Student: The target is a dinitrogenase iron-molybdenum cofactor biosynthesis domain-containing protein from a Candidatus Bathyarchaeota archaeon.

Target sequence: MVKLKIAVPTKAYAGLEDVVSEVFGKAKTFTIVEVENGQIRNVHVIDNPAASYDYGSGPVAVKTLADLKVDFVLAAELGPGASGLLEHHNIRKVLVKPNTKVSDAVKENVAKLKV

Starting minibinder: EIRIELGVLIIRETIEDDDGITEITILILVEDNRNGDRLILIIIGIEKNGRRIIINIFIYSDGRIRIVIERSQ

Computed backbone of the complex, before any changes:
Amino acid sequence: MVKLKIAVPTKAYAGLEDVVSEVFGKAKTFTIVEVENGQIRNVHVIDNPAASYDYGSGPVAVKTLADLKVDFVLAAELGPGASGLLEHHNIRKVLVKPNTKVSDAVKENVAKLKV
Amino acid sequence: EIRIELGVLIIRETIEDDDGITEITILILVEDNRNGDRLILIIIGIEKNGRRIIINIFIYSDGRIRIVIERSQ
Repeated sequence: MVKLKIAVPTKAYAGLEDVVSEVFGKAKTFTIVEVENGQIRNVHVIDNPAASYDYGSGPVAVKTLADLKVDFVLAAELGPGASGLLEHHNIRKVLVKPNTKVSDAVKENVAKLKV
Repeated sequence: EIRIELGVLIIRETIEDDDGITEITILILVEDNRNGDRLILIIIGIEKNGRRIIINIFIYSDGRIRIVIERSQ
């Protein structure tokens, strides 16, 4: 019985129908997908508080995701500050293509998100 | 200028000289992981004449220090 919380930087509020943002730290939103035993159980979207930062938006975004107890990030890019802070918080990263539909990104990477 | 926003300490200074304006931004994050290990992350952004240097300083509770410098045009 495994519950996972996955964060995806997204462009809008469409949830599973949204797409992976090209950017991580300045993404407009994060789509939070809760998966249990390989099945999507819940989806909600938050505004990204880090989007307005000139510097350090990646690390600030990671701080936000850590506070939400996120387990995995599916993103198109991650800078060194973001990557280091993800590692510190034991949040796994998976690089995915930008503009991939959220539902597809989650489904295609389920095996990599191993319990 | 010094402020705290979202638990992040932000220091911003602007220096003007004969060659232009230098903007320096310092962010300090103190992050505890699930094991209680503390990381202090200091991010220093220096910008002048369209050139940027970003210095990331990771200070771990076990004594490790990691520095990563990013440079852009």

Tutor: All structures and binding outcomes here are computed, not measured.

Student: Compare the T25W, D32Y, R52V mutant with the starting binder: which is predicted to bind more tightly?

Tutor: The starting binder, which remains the working design. W25 rests against target Y55 as T25 did, and Y32 stays peripheral. V52 loses the arginine's packing on Y55, a possible cause, though the mutations aren't separated.

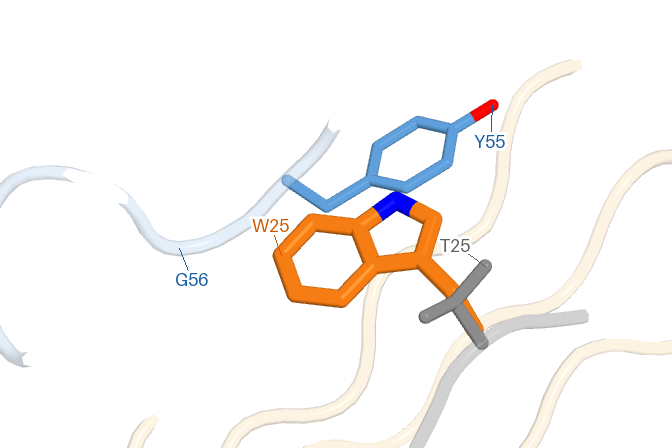
T25W near target Y55 and G56, with the old side chain gray, the new one orange and target residues blue. These views use one predicted model apiece and draw its polar contacts as dashes; the discussion ignores those that don't recur across predictions.

Student: Weaker or stronger in the prediction: the binder with E31V, D37L and L41F?

Tutor: Weaker. Binder E31, on the third strand, forms a salt bridge with target K63 and a hydrogen bond with H89, and valine can make neither. L37 adds packing on target H88, and F41 on G81 and L85, apparently without compensating.

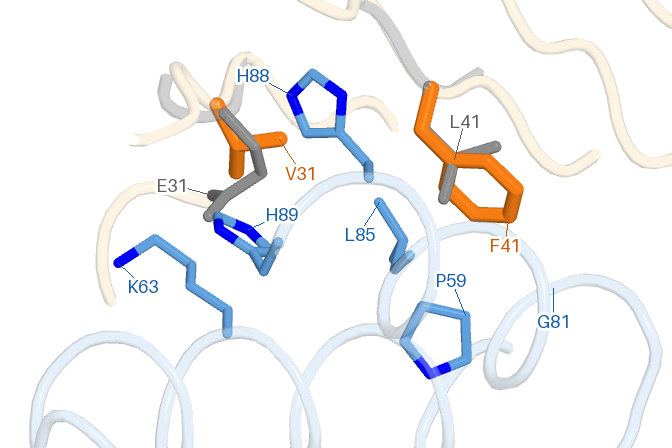
E31V and L41F with target P59, K63, L85, H88 and H89.

Student: Would D32N, G45L and E70Y be expected to strengthen the grip?

Tutor: No, they weaken it greatly, and no reliable complex emerges. Previously, binder G45 grazed target Y55, D32 grazed H88 and H89, and E70 lay against P80. Leucine may crowd the glycine's space, but there are no new contacts to check.

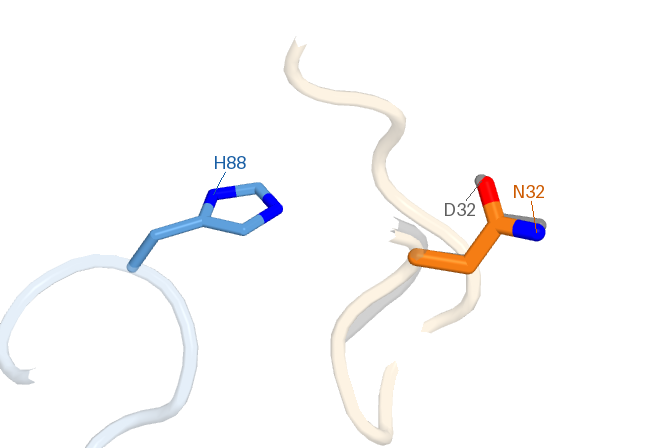
D32N near target H88.

Student: Does predicted binding get worse or better with L6R?

Tutor: Most likely neither, so L6 stays. Both side chains lean on target P49 from a binder loop; arginine's hydrocarbon stem can presumably stand in for leucine.

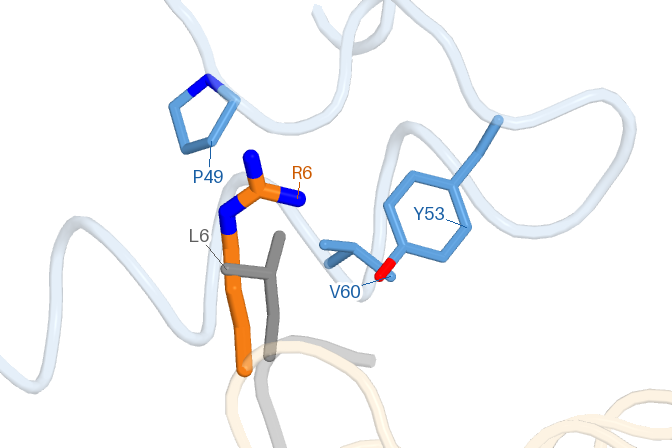
L6R with target P49, Y53 and V60.

Student: Is the E31D mutant a stronger or weaker predicted binder than the working design?

Tutor: Much weaker. Aspartate keeps the salt bridge to target K63 and the hydrogen bond to H89, but loses the packing on K63 and the backbone hydrogen bond to H88. Binder V8 also leaves K63. Charge alone seems insufficient without glutamate's extra carbon of reach.

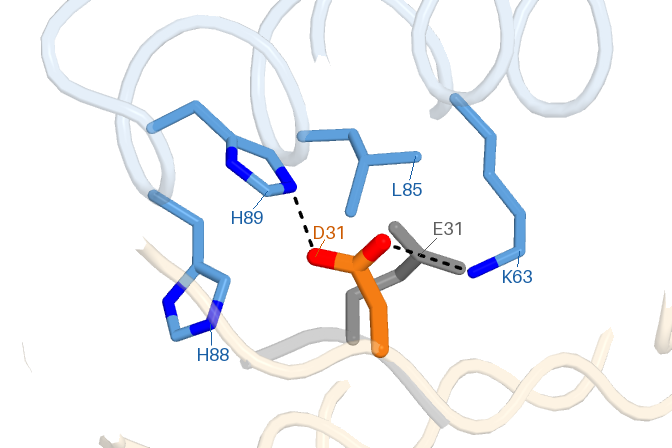
E31D with target K63, L85, H88 and H89.

Student: Which is modelled to bind more tightly, the I54E mutant or the working design?

Tutor: The mutant, which becomes the working design. Glutamate on the fifth strand packs against target Y55 as isoleucine did. Meanwhile, binder R12 loses its salt bridge to target D54, and binder E47 its hydrogen bond to Y55, so the contacts don't explain the gain.

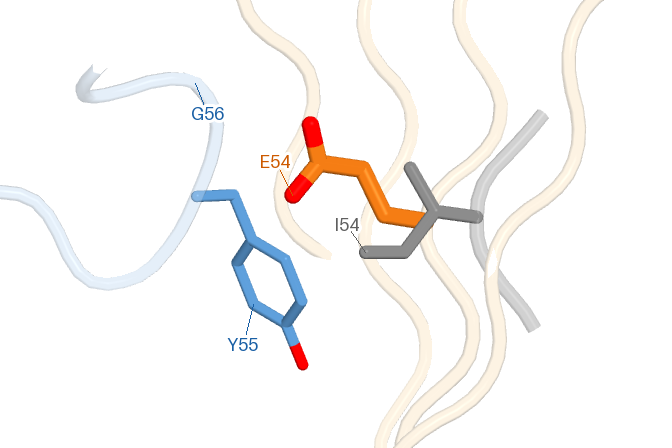
I54E beside target Y55 and G56.

Student: Weaker or stronger, as computed: the binder with R3Y, L6N and E70Q?

Tutor: Stronger, and all three carry forward. N6 trades leucine's packing on target P49 and Y53 for a hydrogen bond to Y53. Q70 still meets target P80, and position 3 has no lasting contact either way. The new bond may help, but it isn't isolated.

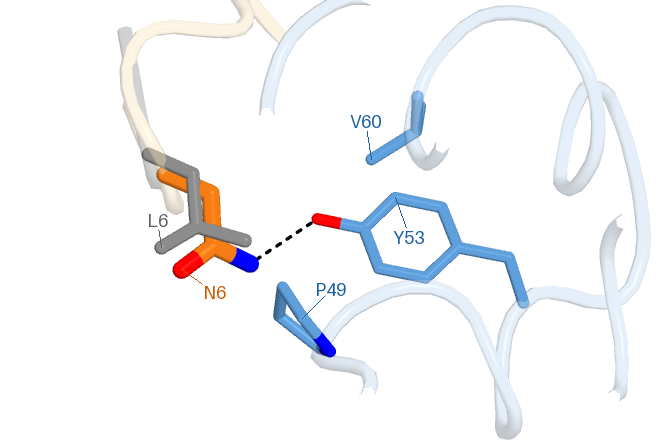
L6N with target P49, Y53 and V60.

Student: Would I43V, E54V and Q70D tighten the predicted grip?

Tutor: No, they loosen it. The shorter V43 largely withdraws from target G56 and P59. In the working design, binder E54 now hydrogen-bonds to the G56 backbone, which valine's side chain cannot do. D70 keeps the contact with target P80. Either loss could matter.

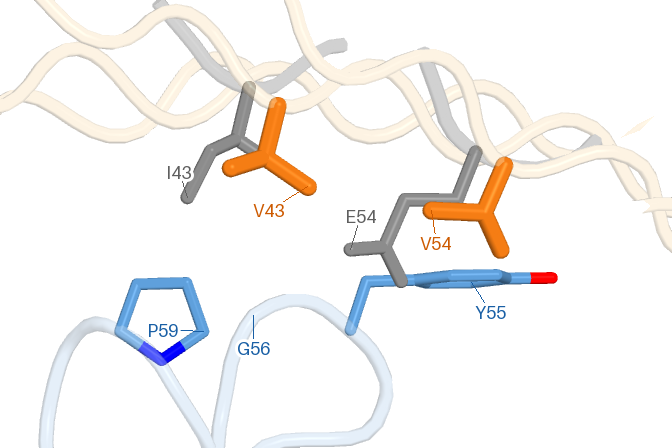
I43V and E54V with target Y55, G56 and P59.

Student: Is binding expected to get worse or better with L39N, I43S and F58R?

Tutor: Far worse, with no dependable binding pose. Binder L39 covered target H88, I43 covered G56 and P59, and F58 lay over G81 and G84. Glycines expose flat surfaces suited to hydrophobic groups, so these polar replacements probably undo that packing.

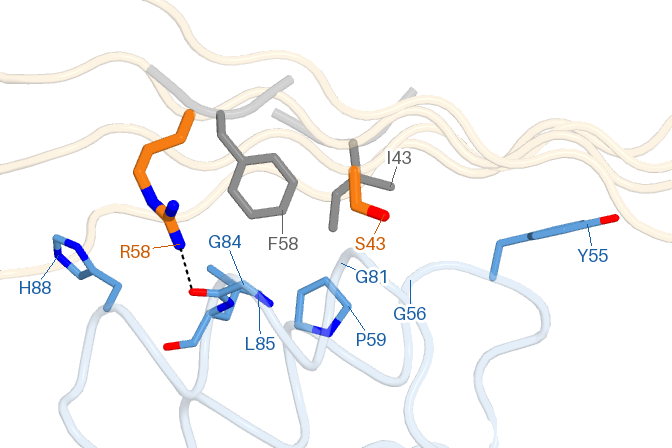
F58R and I43S with target G56, P59, G81 and G84.

Student: Is the L29R, N56S, R66F mutant predicted to be stronger or weaker?

Tutor: Much weaker, and its placement is uncertain. Binder N56 and R66 only brushed the target, whereas L29 packed against target P59 and K63. An arginine beside that lysine could be repelled, although the other mutations may contribute.

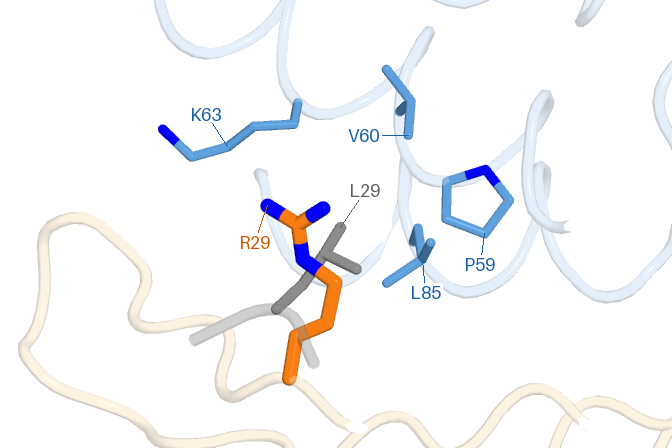
L29R with target P59, V60, K63 and L85.

Student: Compare the E1D, E5D, R12K mutant with the working design: which has tighter predicted binding?

Tutor: The mutant, so it takes over. Binder E5 had only slight contact with target Y53, while D5 hydrogen-bonds to it through both backbone and side chain. Binder N6 switches its bond from Y53 to target T64. D1 and K12 make no lasting contact, so D5 is the likeliest contributor, though unproven.

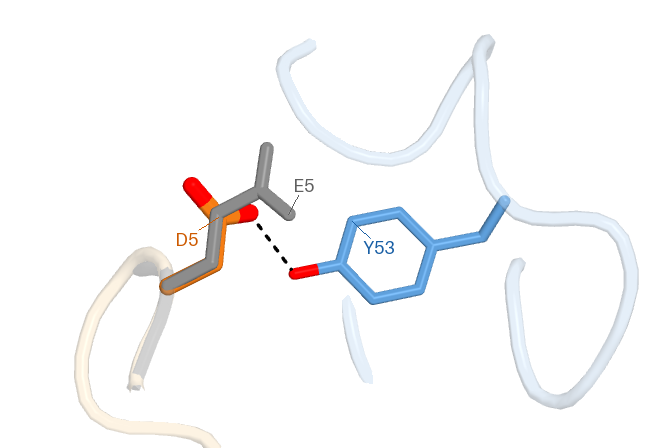
E5D beside target Y53.

Student: Weaker or stronger in the model: the binder with V8I, G45A and E54V?

Tutor: Weaker. I8 adds packing on target V60, and A45 on Y55, but V54 gives up the bond to the G56 backbone. Binder T25 also leaves Y55, D5 loses its backbone bond to Y53, and N6 its bond to T64. The added packing apparently doesn't cover these losses.

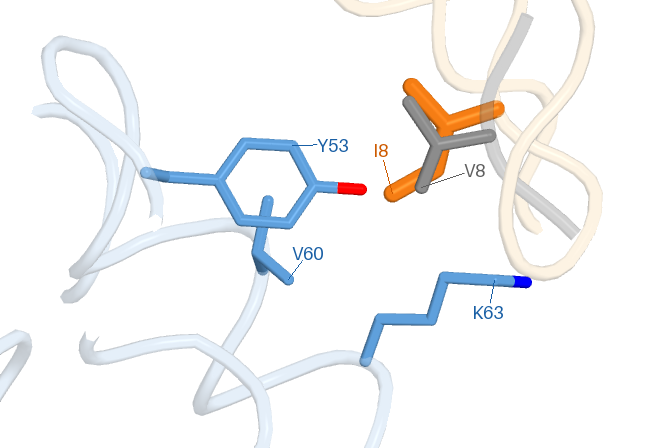
V8I with target Y53, V60 and K63.

Student: Would E31M, R34I and L41E be predicted to strengthen binding?

Tutor: No, they weaken it sharply. M31 removes a negative charge near target D67 but forfeits the K63 salt bridge and H89 hydrogen bond. I34 loses the salt bridge to target D71, and E41 puts charge against the nonpolar P59. Each could plausibly hurt.

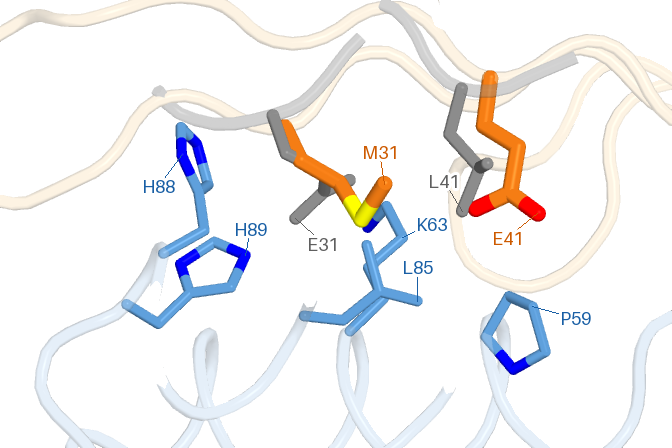
E31M and L41E with target P59, K63, L85, H88 and H89.

Student: Does modelled binding get worse or better with G45I?

Tutor: Much worse. Isoleucine on the fourth strand packs against target Y55, which glycine only skimmed, yet binder T25 loses Y55 and N6 loses target T64. I infer that bulk here shifts how the binder sits, consistent with the G45L and G45A mutants.

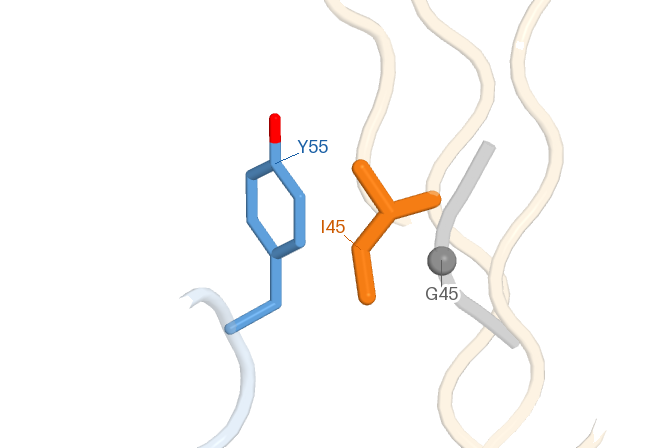
G45I beside target Y55.

Student: Is the N6V mutant a stronger or weaker binder in the prediction?

Tutor: Neither, about on par, so N6 stays. Valine exchanges the hydrogen bond to target T64 for packing on P49. Binder V8 gains target V60, while D5 loses its backbone bond to Y53. As with L6R, this loop position looks tolerant.

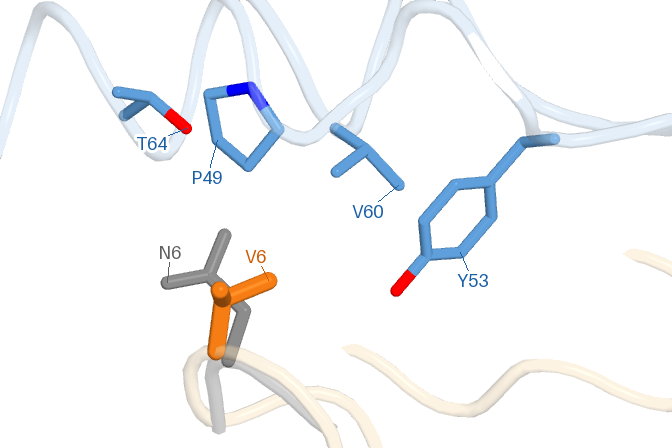
N6V with target P49, Y53, V60 and T64.

Student: Which should bind more tightly by prediction, the G7H, L39S, G45W mutant or the working design?

Tutor: The working design, by far; the mutant finds no convincing pose. Histidine and tryptophan replace glycines that skimmed target K63 and Y55, and serine replaces the leucine against H88. Crowding at binder position 45 would fit G45I, but blame can't be assigned.

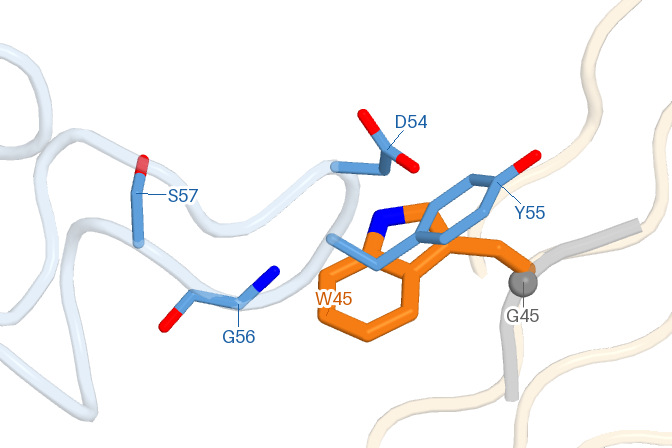
G45W laid onto the earlier design's pose, with target D54, Y55, G56 and S57.

Student: Weaker or stronger, as predicted: the binder with E47P, R52H and E54M?

Tutor: Much weaker. Binder R52 formed a salt bridge with target D54, bonded to its backbone and packed on Y55; H52 hardly reaches Y55. M54 leaves target Y55 and G56 for G81. P47 stays marginal, though proline may disturb its strand. The hold on this target loop seems largely lost.

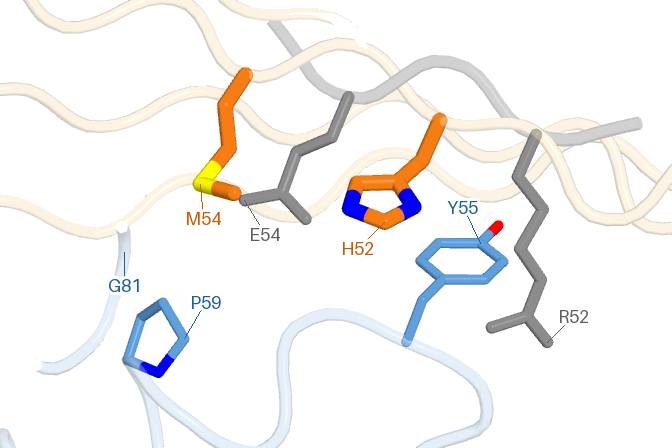
E54M and R52H with target Y55, P59 and G81, the old binder laid onto the new pose.

Student: Would D5W strengthen the computed grip?

Tutor: No, it weakens it. Tryptophan packs on target Y53 and keeps the backbone bond, but loses aspartate's side-chain hydrogen bond. Binder N6 also loses target T64, and R52 its salt bridge to target D54. A small polar residue seems to fit better.

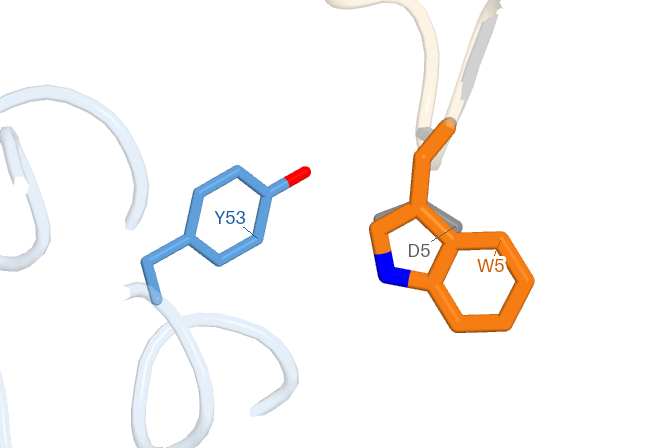
D5W beside target Y53.

Student: Which design is best overall, and what does this target want?

Tutor: The working design, carrying E1D, R3Y, E5D, L6N, R12K, I54E and E70Q, has a confidently modelled interface and is predicted to bind far better than the start.

Final sequence: DIYIDNGVLIIKETIEDDDGITEITILILVEDNRNGDRLILIIIGIEKNGRRIEINIFIYSDGRIRIVIQRSQ

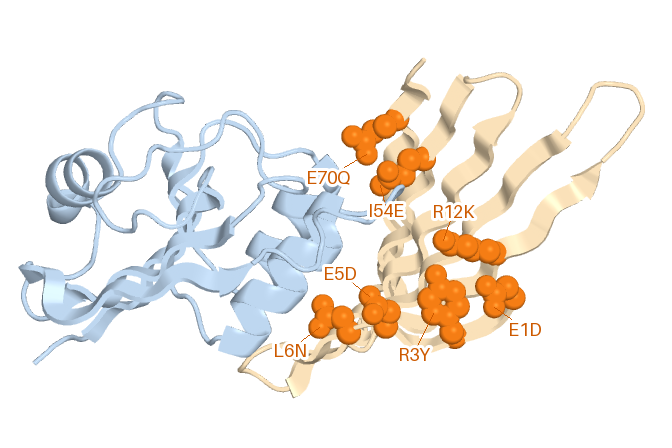
The final complex, target pale blue and binder pale orange, with side chains that differ from the start as orange spheres.

Tutor: The predictions favor hydrophobic strand residues against the target's helices: binder L29, L41 and I43 on P59, L39 on H88, and F58 over G81 and G84, though these changed only in combinations.

They also favor well-placed polar groups. Binder E31 reaches target K63 and H89, and R34 pairs with D71. Along the target's Y53 to G56 loop, binder D5 bonds to Y53, R52 to target D54, and E54 to the G56 backbone. Binder position 6 is flexible in what it accepts.

They argue against shortening E31, adding bulk at G45, putting tryptophan at position 5, and making the hydrophobic patch polar.